# Sequence replacements in a nanobody against a bacterial ASCH domain-containing protein

The target was a bacterial ASCH domain-containing protein: MSVAVQPPLHKANVGSSSLKKYVLTLSKNFMSTHPKAGQPTNFFIKVQQGEKIHTIRGNYELWQKRISEINNGKAVLCIREWSGKPYRSAQTELMQLNKVGLQKIEWTPLGWFIDGVESDVRTKKLARNDGLSLEDFAAWFKGGIVMEDKYNMEPMAIIHFTDFRY

The starting nanobody, numbered sequentially like the target, was: QVQLQESGGGLVQAGGSLRLSCAASGSISSNSVMGWYRQAPGKEREFVATIFRDGDAYYADSVKGRFTISRDNAKNTVYLQMNSLKPEDTAVYYCAVNQFAYGGSPDDFDYWGQGTQVTVSS

The two are predicted to dock like this:
């Protein structure tokens, strides 16, 4: 119905420094293979404003294991950003989360499926919630979404920063 | 399913060269980053080099000028040419793929190989 701005799930405090840390890096700029290469994404600002409420990553099974550890108090998710160029600058830790959501997203010849439900009508919403225009979203996930060989695509993870679910 | 298989490791004298290969099976995004990390005993896994599908590459300062990363997109294979090897290059070298080119912490990489041992004798 309405587009609700939702706060991030629980943030870990400083006293949790002994927990295992998983790092999730937000891209500061569009990557070299994107049509907007070098332009700012503004992903962290969008997270702060409740516009970017999730991220999409490969290897659903890997993230399922990590998120189980996070949600069971055995790890925290550290959201970071490079201060300059990737691999050649210090990372800034933007926030820590001790609770995150997870949904499975799959490409099929019939379209997108989220937790087994066809989601073609929801693609614009998926892009907006990921902090991208539909056009930029399509270009970002080209090759993983629009494929040379769609039938070999592995399930991906929607990692939710808020309580929103599709 | 994406799987990564490294090859080309071994024992080499200081000053020598090795070429590592990593073949990926499965679907690899047009925006993917492939790369190499290494881990010596008792040390944390260390970034070595990454390369995008368009050939844009990044290197750790410790290997710049000595190592060259390249990829063959038709074969979904990444290579690491290692020249002027030093004893401190001794490590297990891991191939990794980041499907959508995020910022390159080890946790951002979606798939990892089993590793290949490189040993540089003095």
């Amino acid at each position: 119905m309405s587009v609700a701005v939702q706060p991030p799930l629980h943030k870990a405090n400083v006293g949790s420094s002994s927990l295992k840390k998983y790092v999730l890096t937000l891209s500061k700029n569009f990557m070299s293979t994107h049509p907007k290469a070098g332009q700012p994404t503004n992903f962290f600002i969008k997270v702060q404003q409740g516009e970017k409420i999730h991220t999409i990553r490969g290897n659903y099974e890997l993230w399922q294991k990590r998120i189980s550890e996070i949600n069971n108090g055995k790890a925290v998710l550290c959201i970071r950003e490079w201060s300059g160029k990737p691999y050649r600058s210090a990372q800034t830790e933007l926030m820590q989360l001790n609770k995150v959501g997870l949904q499975k997203i799959e490409w099929t010849p019939l379209g997108w499926f989220i937790d087994g439900v066809e989601s073609d009508v929801r693609t614009k919403k998926l892009a907006r919630n990921d902090g991208l225009s539909l056009e930029d979203f399509a270009a970002w996930f080209k090759g993983g979404i629009v494929m040379e060989d769609k039938y070999n695509m592995e399930p991906m993870a929607i990692i939710h920063f808020t309580d929103f679910r599709y | 399913q994406v799987q990564l298989q490294e090859s080309g490791g071994g024992l080499v004298q200081a000053g020598g060269s090795l070429r590592l290969s990593c073949a990926a099976s499965g679907s690899i995004s047009s925006n993917s980053v492939m790369g190499w990390y290494r881990q010596a005993p008792g040390k944390e896994r260390e970034f070595v080099a990454t390369i995008f599908r368009d050939g844009d590459a990044y290197y750790a300062d410790s290997v710049k000028g000595r190592f060259t990363i390249s990829r063959d997109n038709a074969k979904n294979t990444v290579y690491l040419q290692m020249n002027s090897l030093k004893p401190e290059d001794t490590a297990v070298y891991y191939c990794a793929v980041n499907q959508f080119a995020y910022g390159g912490s080890p946790d951002d990489f979606d798939y990892w190989g089993q590793g290949t041992q490189v040993t540089v004798s003095s």

All structures and outcomes here were computed rather than measured, with the effect of each replacement inferred from the predicted interface.

1. With N31→H in CDR1 and D110→G in CDR3, the starting design remained the better predicted binder. Histidine kept hydrogen bonds to target T33 and the A139 backbone, but lost the one asparagine had made to the W140 backbone. Glycine retained a main-chain bond to target N59 while giving up aspartate's contacts with G58. Either loss could have been responsible.

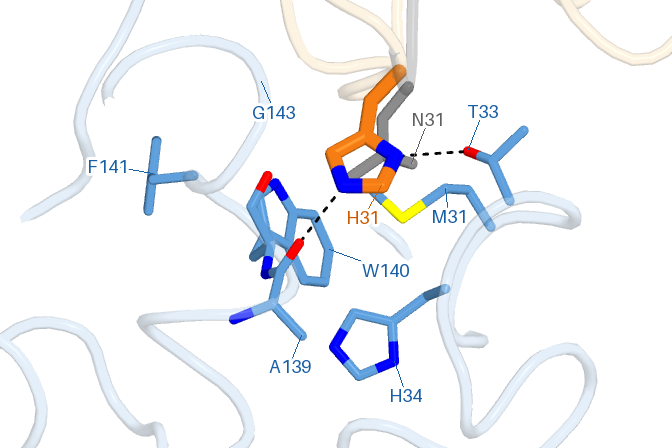
N31→H near target M31, T33, A139 and W140, with the old side chain gray, the new one orange and target residues blue. Only one of the repeated predictions is pictured each time, with dashes for its possible hydrogen bonds; the discussion ignores those that don't recur across predictions.

2. The CDR2 replacement Y58→R gave higher predicted affinity than the starting design and was carried forward. Tyrosine had rested against target Y87, whereas arginine found no lasting partner. Elsewhere, binder F100 gained packing against target W140. That aromatic contact may have helped, but nothing at position 58 itself explained the gain.

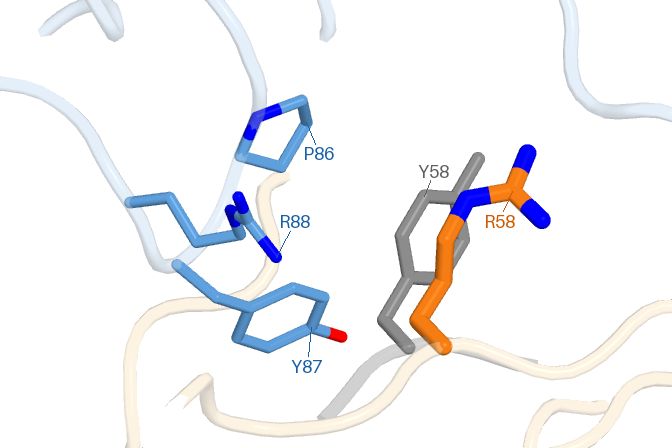
Y58→R beside target P86, Y87 and R88.

3. After F52→P, R53→Y and R58→D, all in CDR2, predicted affinity increased, making this the best design so far. Proline gave up phenylalanine's packing against target M31 and T33, and the new tyrosine only grazed T33. Aspartate formed a salt bridge with target R88, where arginine had offered a like charge. Charge pairing was a plausible benefit, although no design separated it from the other two replacements.

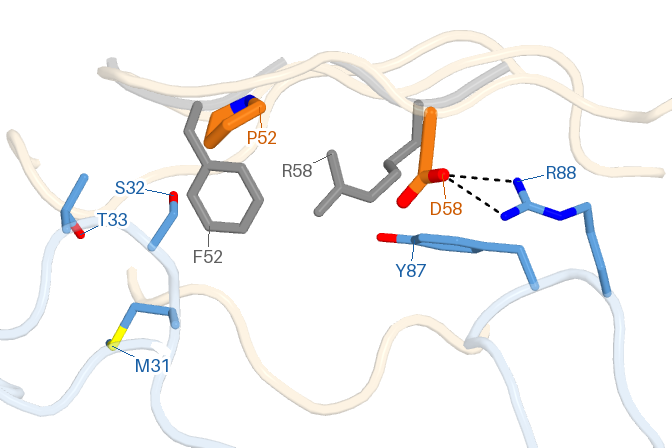
F52→P and R58→D with target M31, S32, T33, Y87 and R88.

4. The predicted outcome of Y102→L and S105→E in CDR3 was a large loss of binding. The nanobody shifted, with leucine lying against target F137, W140 and F141 and no longer against R57. Glutamate lost serine's hydrogen bond to target Q91 and its packing against V23, while binder N31 lost contact with target M31 and A139. The new hydrophobic contacts apparently did not compensate for the rearrangement.

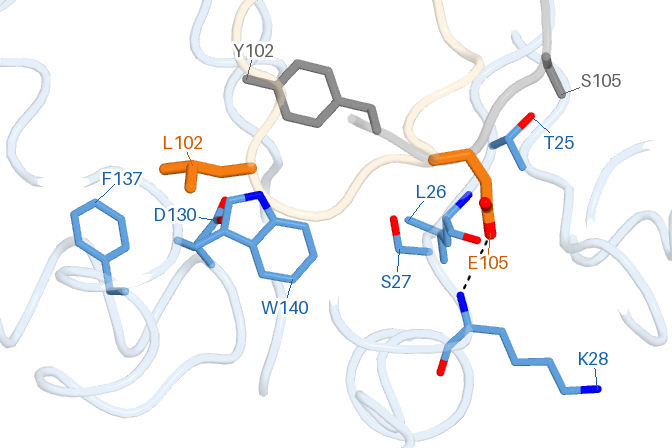
Y102→L and S105→E near target T25, S27, F137 and W140, with the old binder laid onto the new pose.

5. Combining D58→M in CDR2 with G103→I and D110→L in CDR3 amounted to a severe downgrade in predicted binding. The nanobody could not be placed reliably. Previously, D58 had paired with target R88, the G103 backbone had bonded to target S27 and W82, and D110 had held target G58 and N59. Removing two carboxylates and crowding a glycine site could each have contributed.

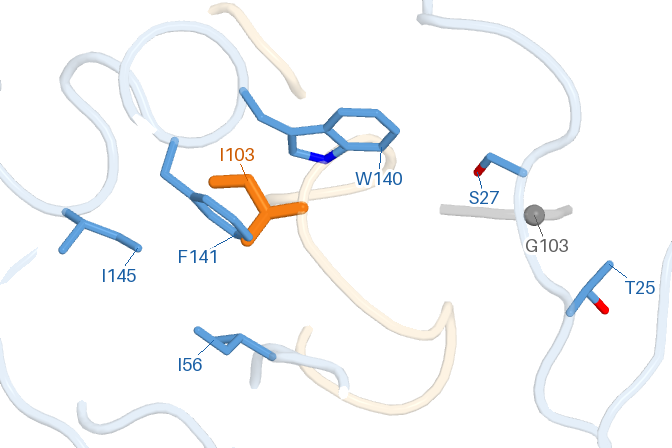
G103→I laid onto the earlier pose, among target T25, S27, I56 and W140.

6. What G103→A and S105→D did to predicted binding, relative to the best design so far, was reduce it sharply. Alanine touched target M31 but lost glycine's backbone bonds to target S27 and W82. Aspartate stayed against target V23 without serine's bonds to T25 and Q91. Nearby, binder D107 lost its bond to the target V23 backbone, suggesting that the disturbance spread along CDR3.

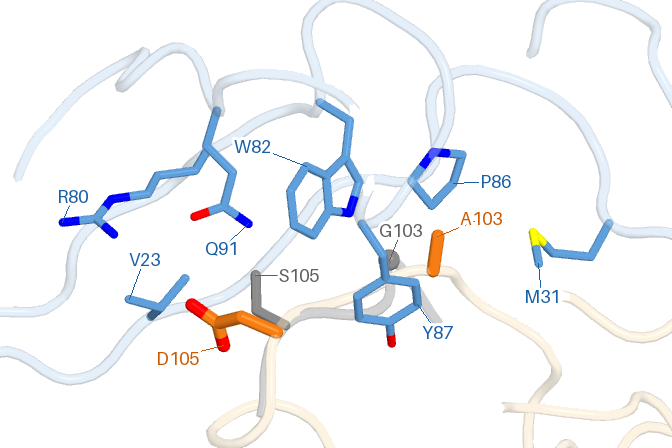
G103→A and S105→D with target V23, M31, W82 and Q91.

7. When S105→E was made alone, the best design so far remained the better predicted binder. Glutamate packed against target V23 and W82 and still bonded to Q91, but no longer to T25. Binder G103 also lost its bond to target S27. The site seemed to suit a small hydroxyl better than a long, charged side chain.

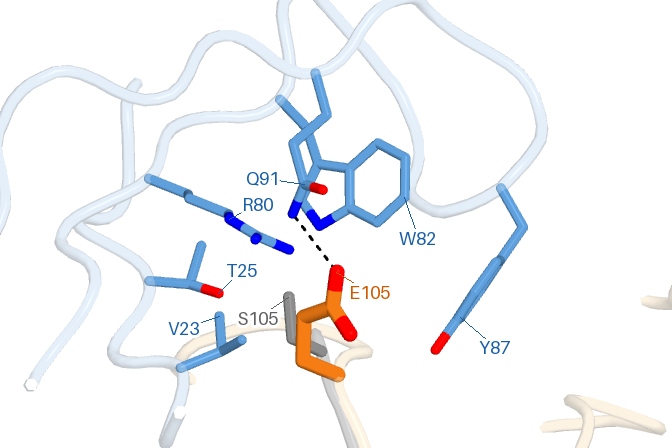
S105→E among target V23, T25, W82 and Q91.

8. The CDR2 variant Y53→H had predicted affinity similar to that of the best design so far. Both rings merely brushed target T33, which probably explained the indifference. Backbone bonds from binder V2 to target E154 and from binder Y59 to target R88 disappeared at no evident cost. Tyrosine was retained.

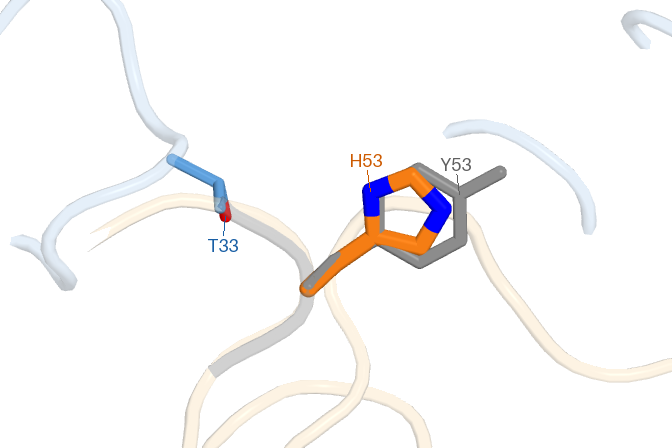
Y53→H beside target T33.

9. Following Y53→F in CDR2 with S105→D and D107→L in CDR3, predicted affinity fell steeply. D107 had formed a salt bridge with target R66 and a hydrogen bond to the V23 backbone, neither of which a leucine side chain can make. In the altered pose, leucine lay against target Y87, the new aspartate bonded to target W82, and phenylalanine had no stable contact. Loss of the polar CDR3 anchors was the likeliest cause.

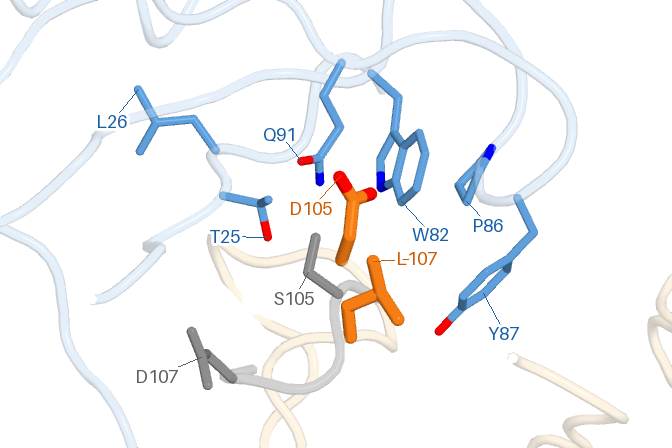
S105→D and D107→L near target T25, W82, P86 and Y87, with the old binder laid onto the new pose.

10. The outcome of S30→M in CDR1 was essentially no change in predicted binding. Serine had skimmed target T33 and K142, while the longer methionine reached G144. Other packing was lost, including that of binder N31 against target K142, so gains and losses may have cancelled. Serine stayed.

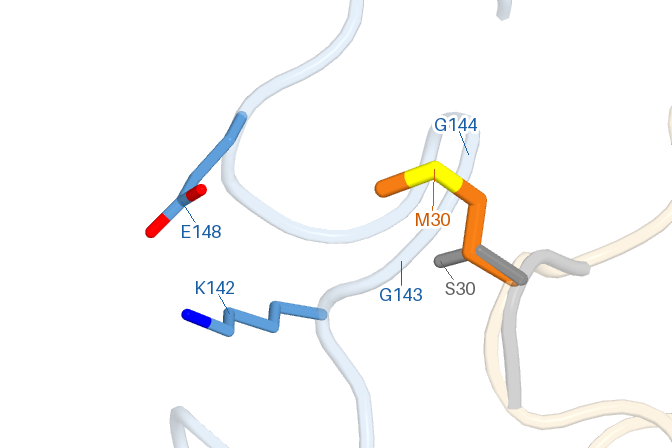
S30→M near target K142, G143 and G144.

11. Together, N31→D in CDR1 and F100→W and G104→A in CDR3 were a major downgrade to predicted binding. No trustworthy pose emerged, leaving only the old contacts as clues. N31 had bonded to the backbone of target A139 and W140, probably as a donor, a role aspartate cannot fill. F100 had fitted against target W140, F141 and M156, and G104 had lain just within reach of target W82 and Y87, so extra bulk might have crowded either site.

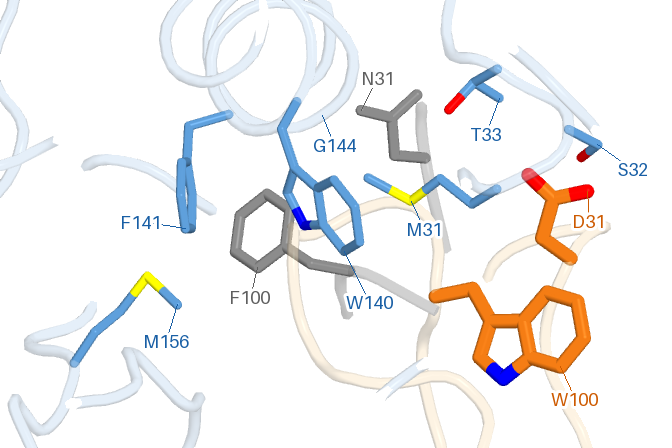
F100→W and N31→D with target M31, T33, W140, F141 and M156.

12. The effect of N98→A and P106→L in CDR3 was to improve predicted binding, and this became the best design so far. Neither residue at 98 made steady contact with the target. Leucine made a backbone hydrogen bond to target Y87, plausibly because replacing proline freed an amide NH. Framework Y37 took over from binder T50 in packing against Y87, and binder D58 gained a salt bridge with target K85. An indirect contribution from alanine could not be excluded.

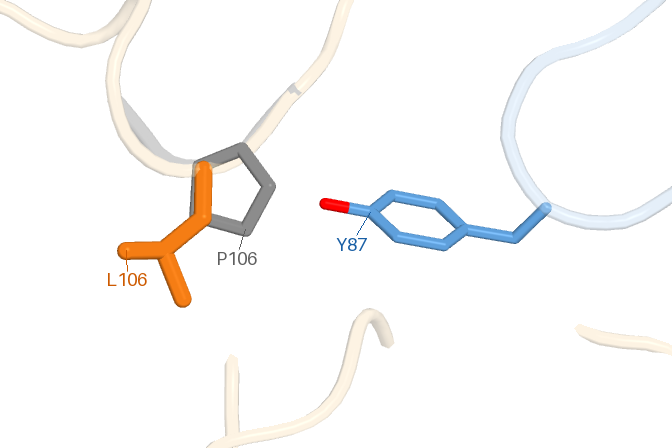
P106→L beside target Y87.

13. With D107→S, the best design so far remained by far the better predicted binder. Aspartate had packed against target Y22 and V23, bonded to the V23 backbone and paired with R66. Serine, shorter and uncharged, left the complex without a dependable pose. This single replacement gave the clearest evidence that the carboxylate anchored CDR3.

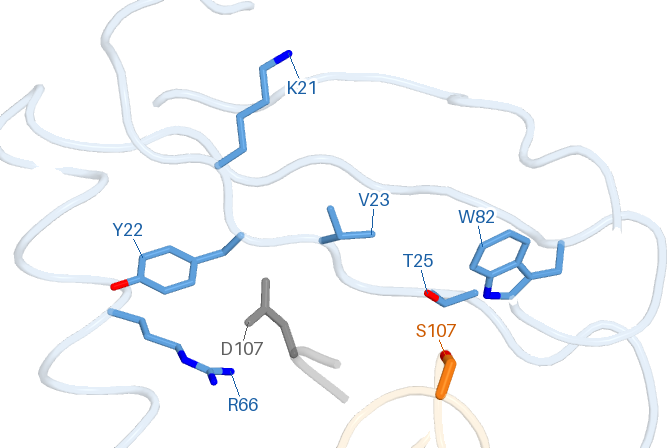
D107→S laid onto the earlier pose, near target Y22, V23 and R66.

14. The variant carrying G103→A and L106→P had lower predicted affinity than the best design so far. Restoring proline removed the backbone bond from 106 to target Y87. Alanine's backbone bonded to Y87 instead, abandoning glycine's partners, target S27 and W82. Binder Y102 and S105 also lost bonds to target I56 and W82, respectively, suggesting a less well seated loop.

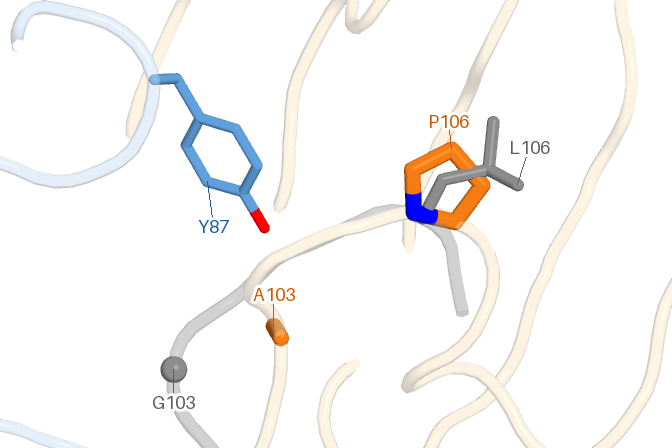
G103→A and L106→P near target Y87, with the old binder laid onto the new pose.

15. After S30→N in CDR1 and G104→R in CDR3, predicted affinity dropped greatly, and the binding geometry became uncertain. Both original residues had made only glancing contacts, serine with target T33 and G143, glycine with target W82, P86 and Y87. Since position 30 had tolerated methionine, suspicion fell on arginine, which may have lacked room or disfavored a turn accessible to glycine.

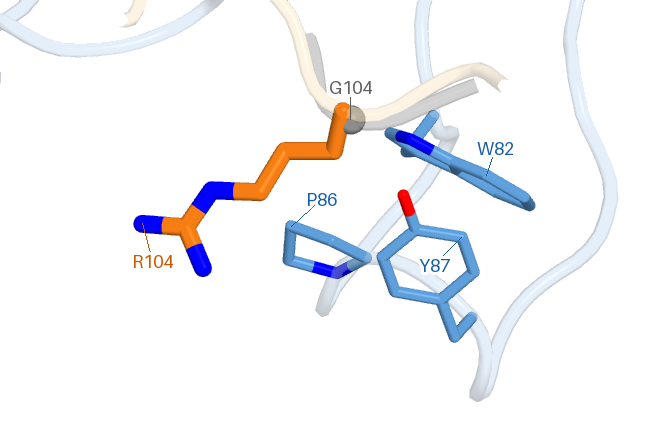
G104→R near target W82, P86 and Y87.

16. The predicted result of G26→R and N31→T in CDR1 with D108→F in CDR3 was a heavy loss of binding. The new contacts could not be assigned with confidence. G26 had made no stable contact, but N31 had bonded to target T33, A139 and W140, and D108 had bonded to target T25 and paired with R57. Phenylalanine could not reproduce those polar interactions, and threonine may have lacked asparagine's reach.

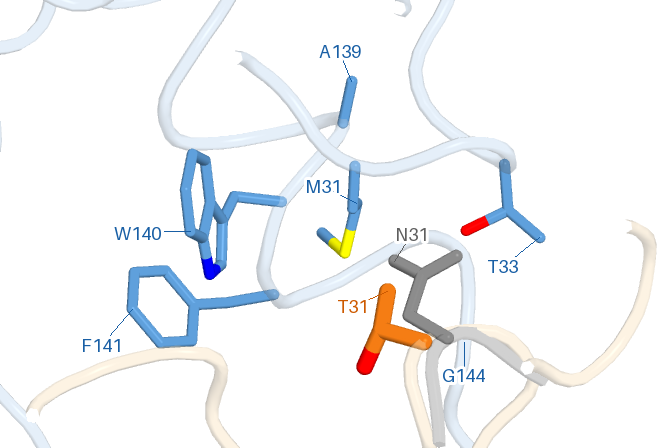
N31→T laid onto the earlier pose, near target M31, T33, A139 and W140.

17. On its own, L106→V was a large downgrade to predicted binding. The backbone bond to target Y87 vanished, as did the bond from binder S105 to target W82. Valine has an amide NH too, so simply avoiding proline was not enough. Its β-branching may have altered the loop, although the contact changes did not fully explain so large a loss.

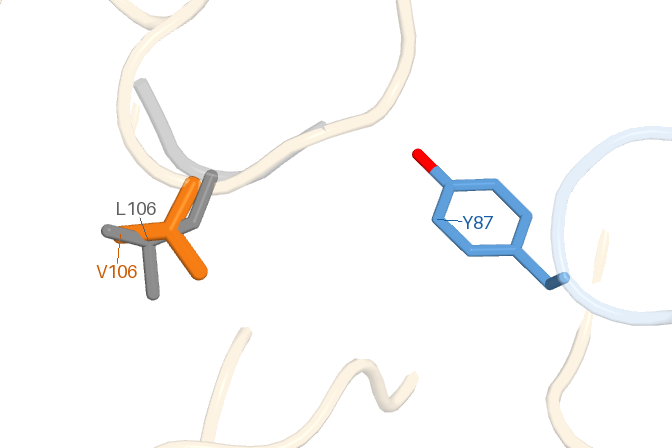
L106→V beside target Y87.

The best design overall was design 12, carrying F52→P, R53→Y, Y58→D, N98→A and P106→L. It had a confidently modelled interface and far better predicted binding than the starting nanobody.

Its sequence was: QVQLQESGGGLVQAGGSLRLSCAASGSISSNSVMGWYRQAPGKEREFVATIPYDGDADYADSVKGRFTISRDNAKNTVYLQMNSLKPEDTAVYYCAVAQFAYGGSLDDFDYWGQGTQVTVSS

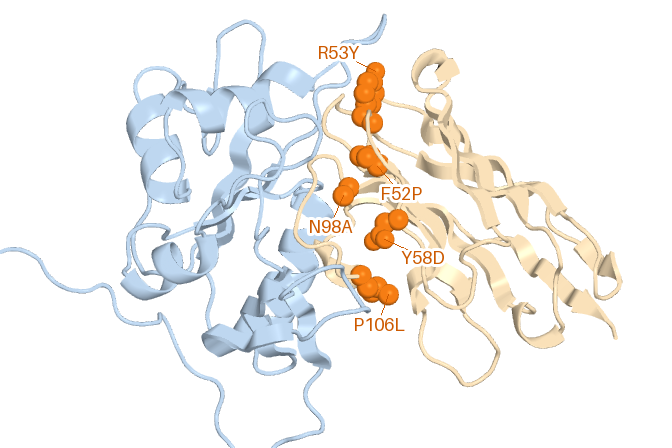
The final complex, with the target pale blue, the binder pale orange and side chains that differ from the start as orange spheres.

The predictions favored an interface carried mainly by CDR3, with aspartates at 107 and 108 facing target R66 and R57, and another at 110 against the target G58 backbone. They favored glycines at 103 and 104, a small hydroxyl at 105 for target T25, W82 and Q91, and leucine at 106 beside target Y87. Aromatic F100 and Y102 covered the patch around target W140. Single replacements supported the preferences at 105, 106 and 107, while the others rested on contacts and combined changes.

Outside CDR3, the predictions favored an amide at 31 for the target backbone at A139 and W140, an acid at 58 for target K85 and R88, and framework aromatics Y37 and F47 against target Y87. Binder positions 30 and 53 allowed some variation. The changes to avoid were removing the CDR3 carboxylates, enlarging its glycines, putting an acid at 105 and placing valine at 106.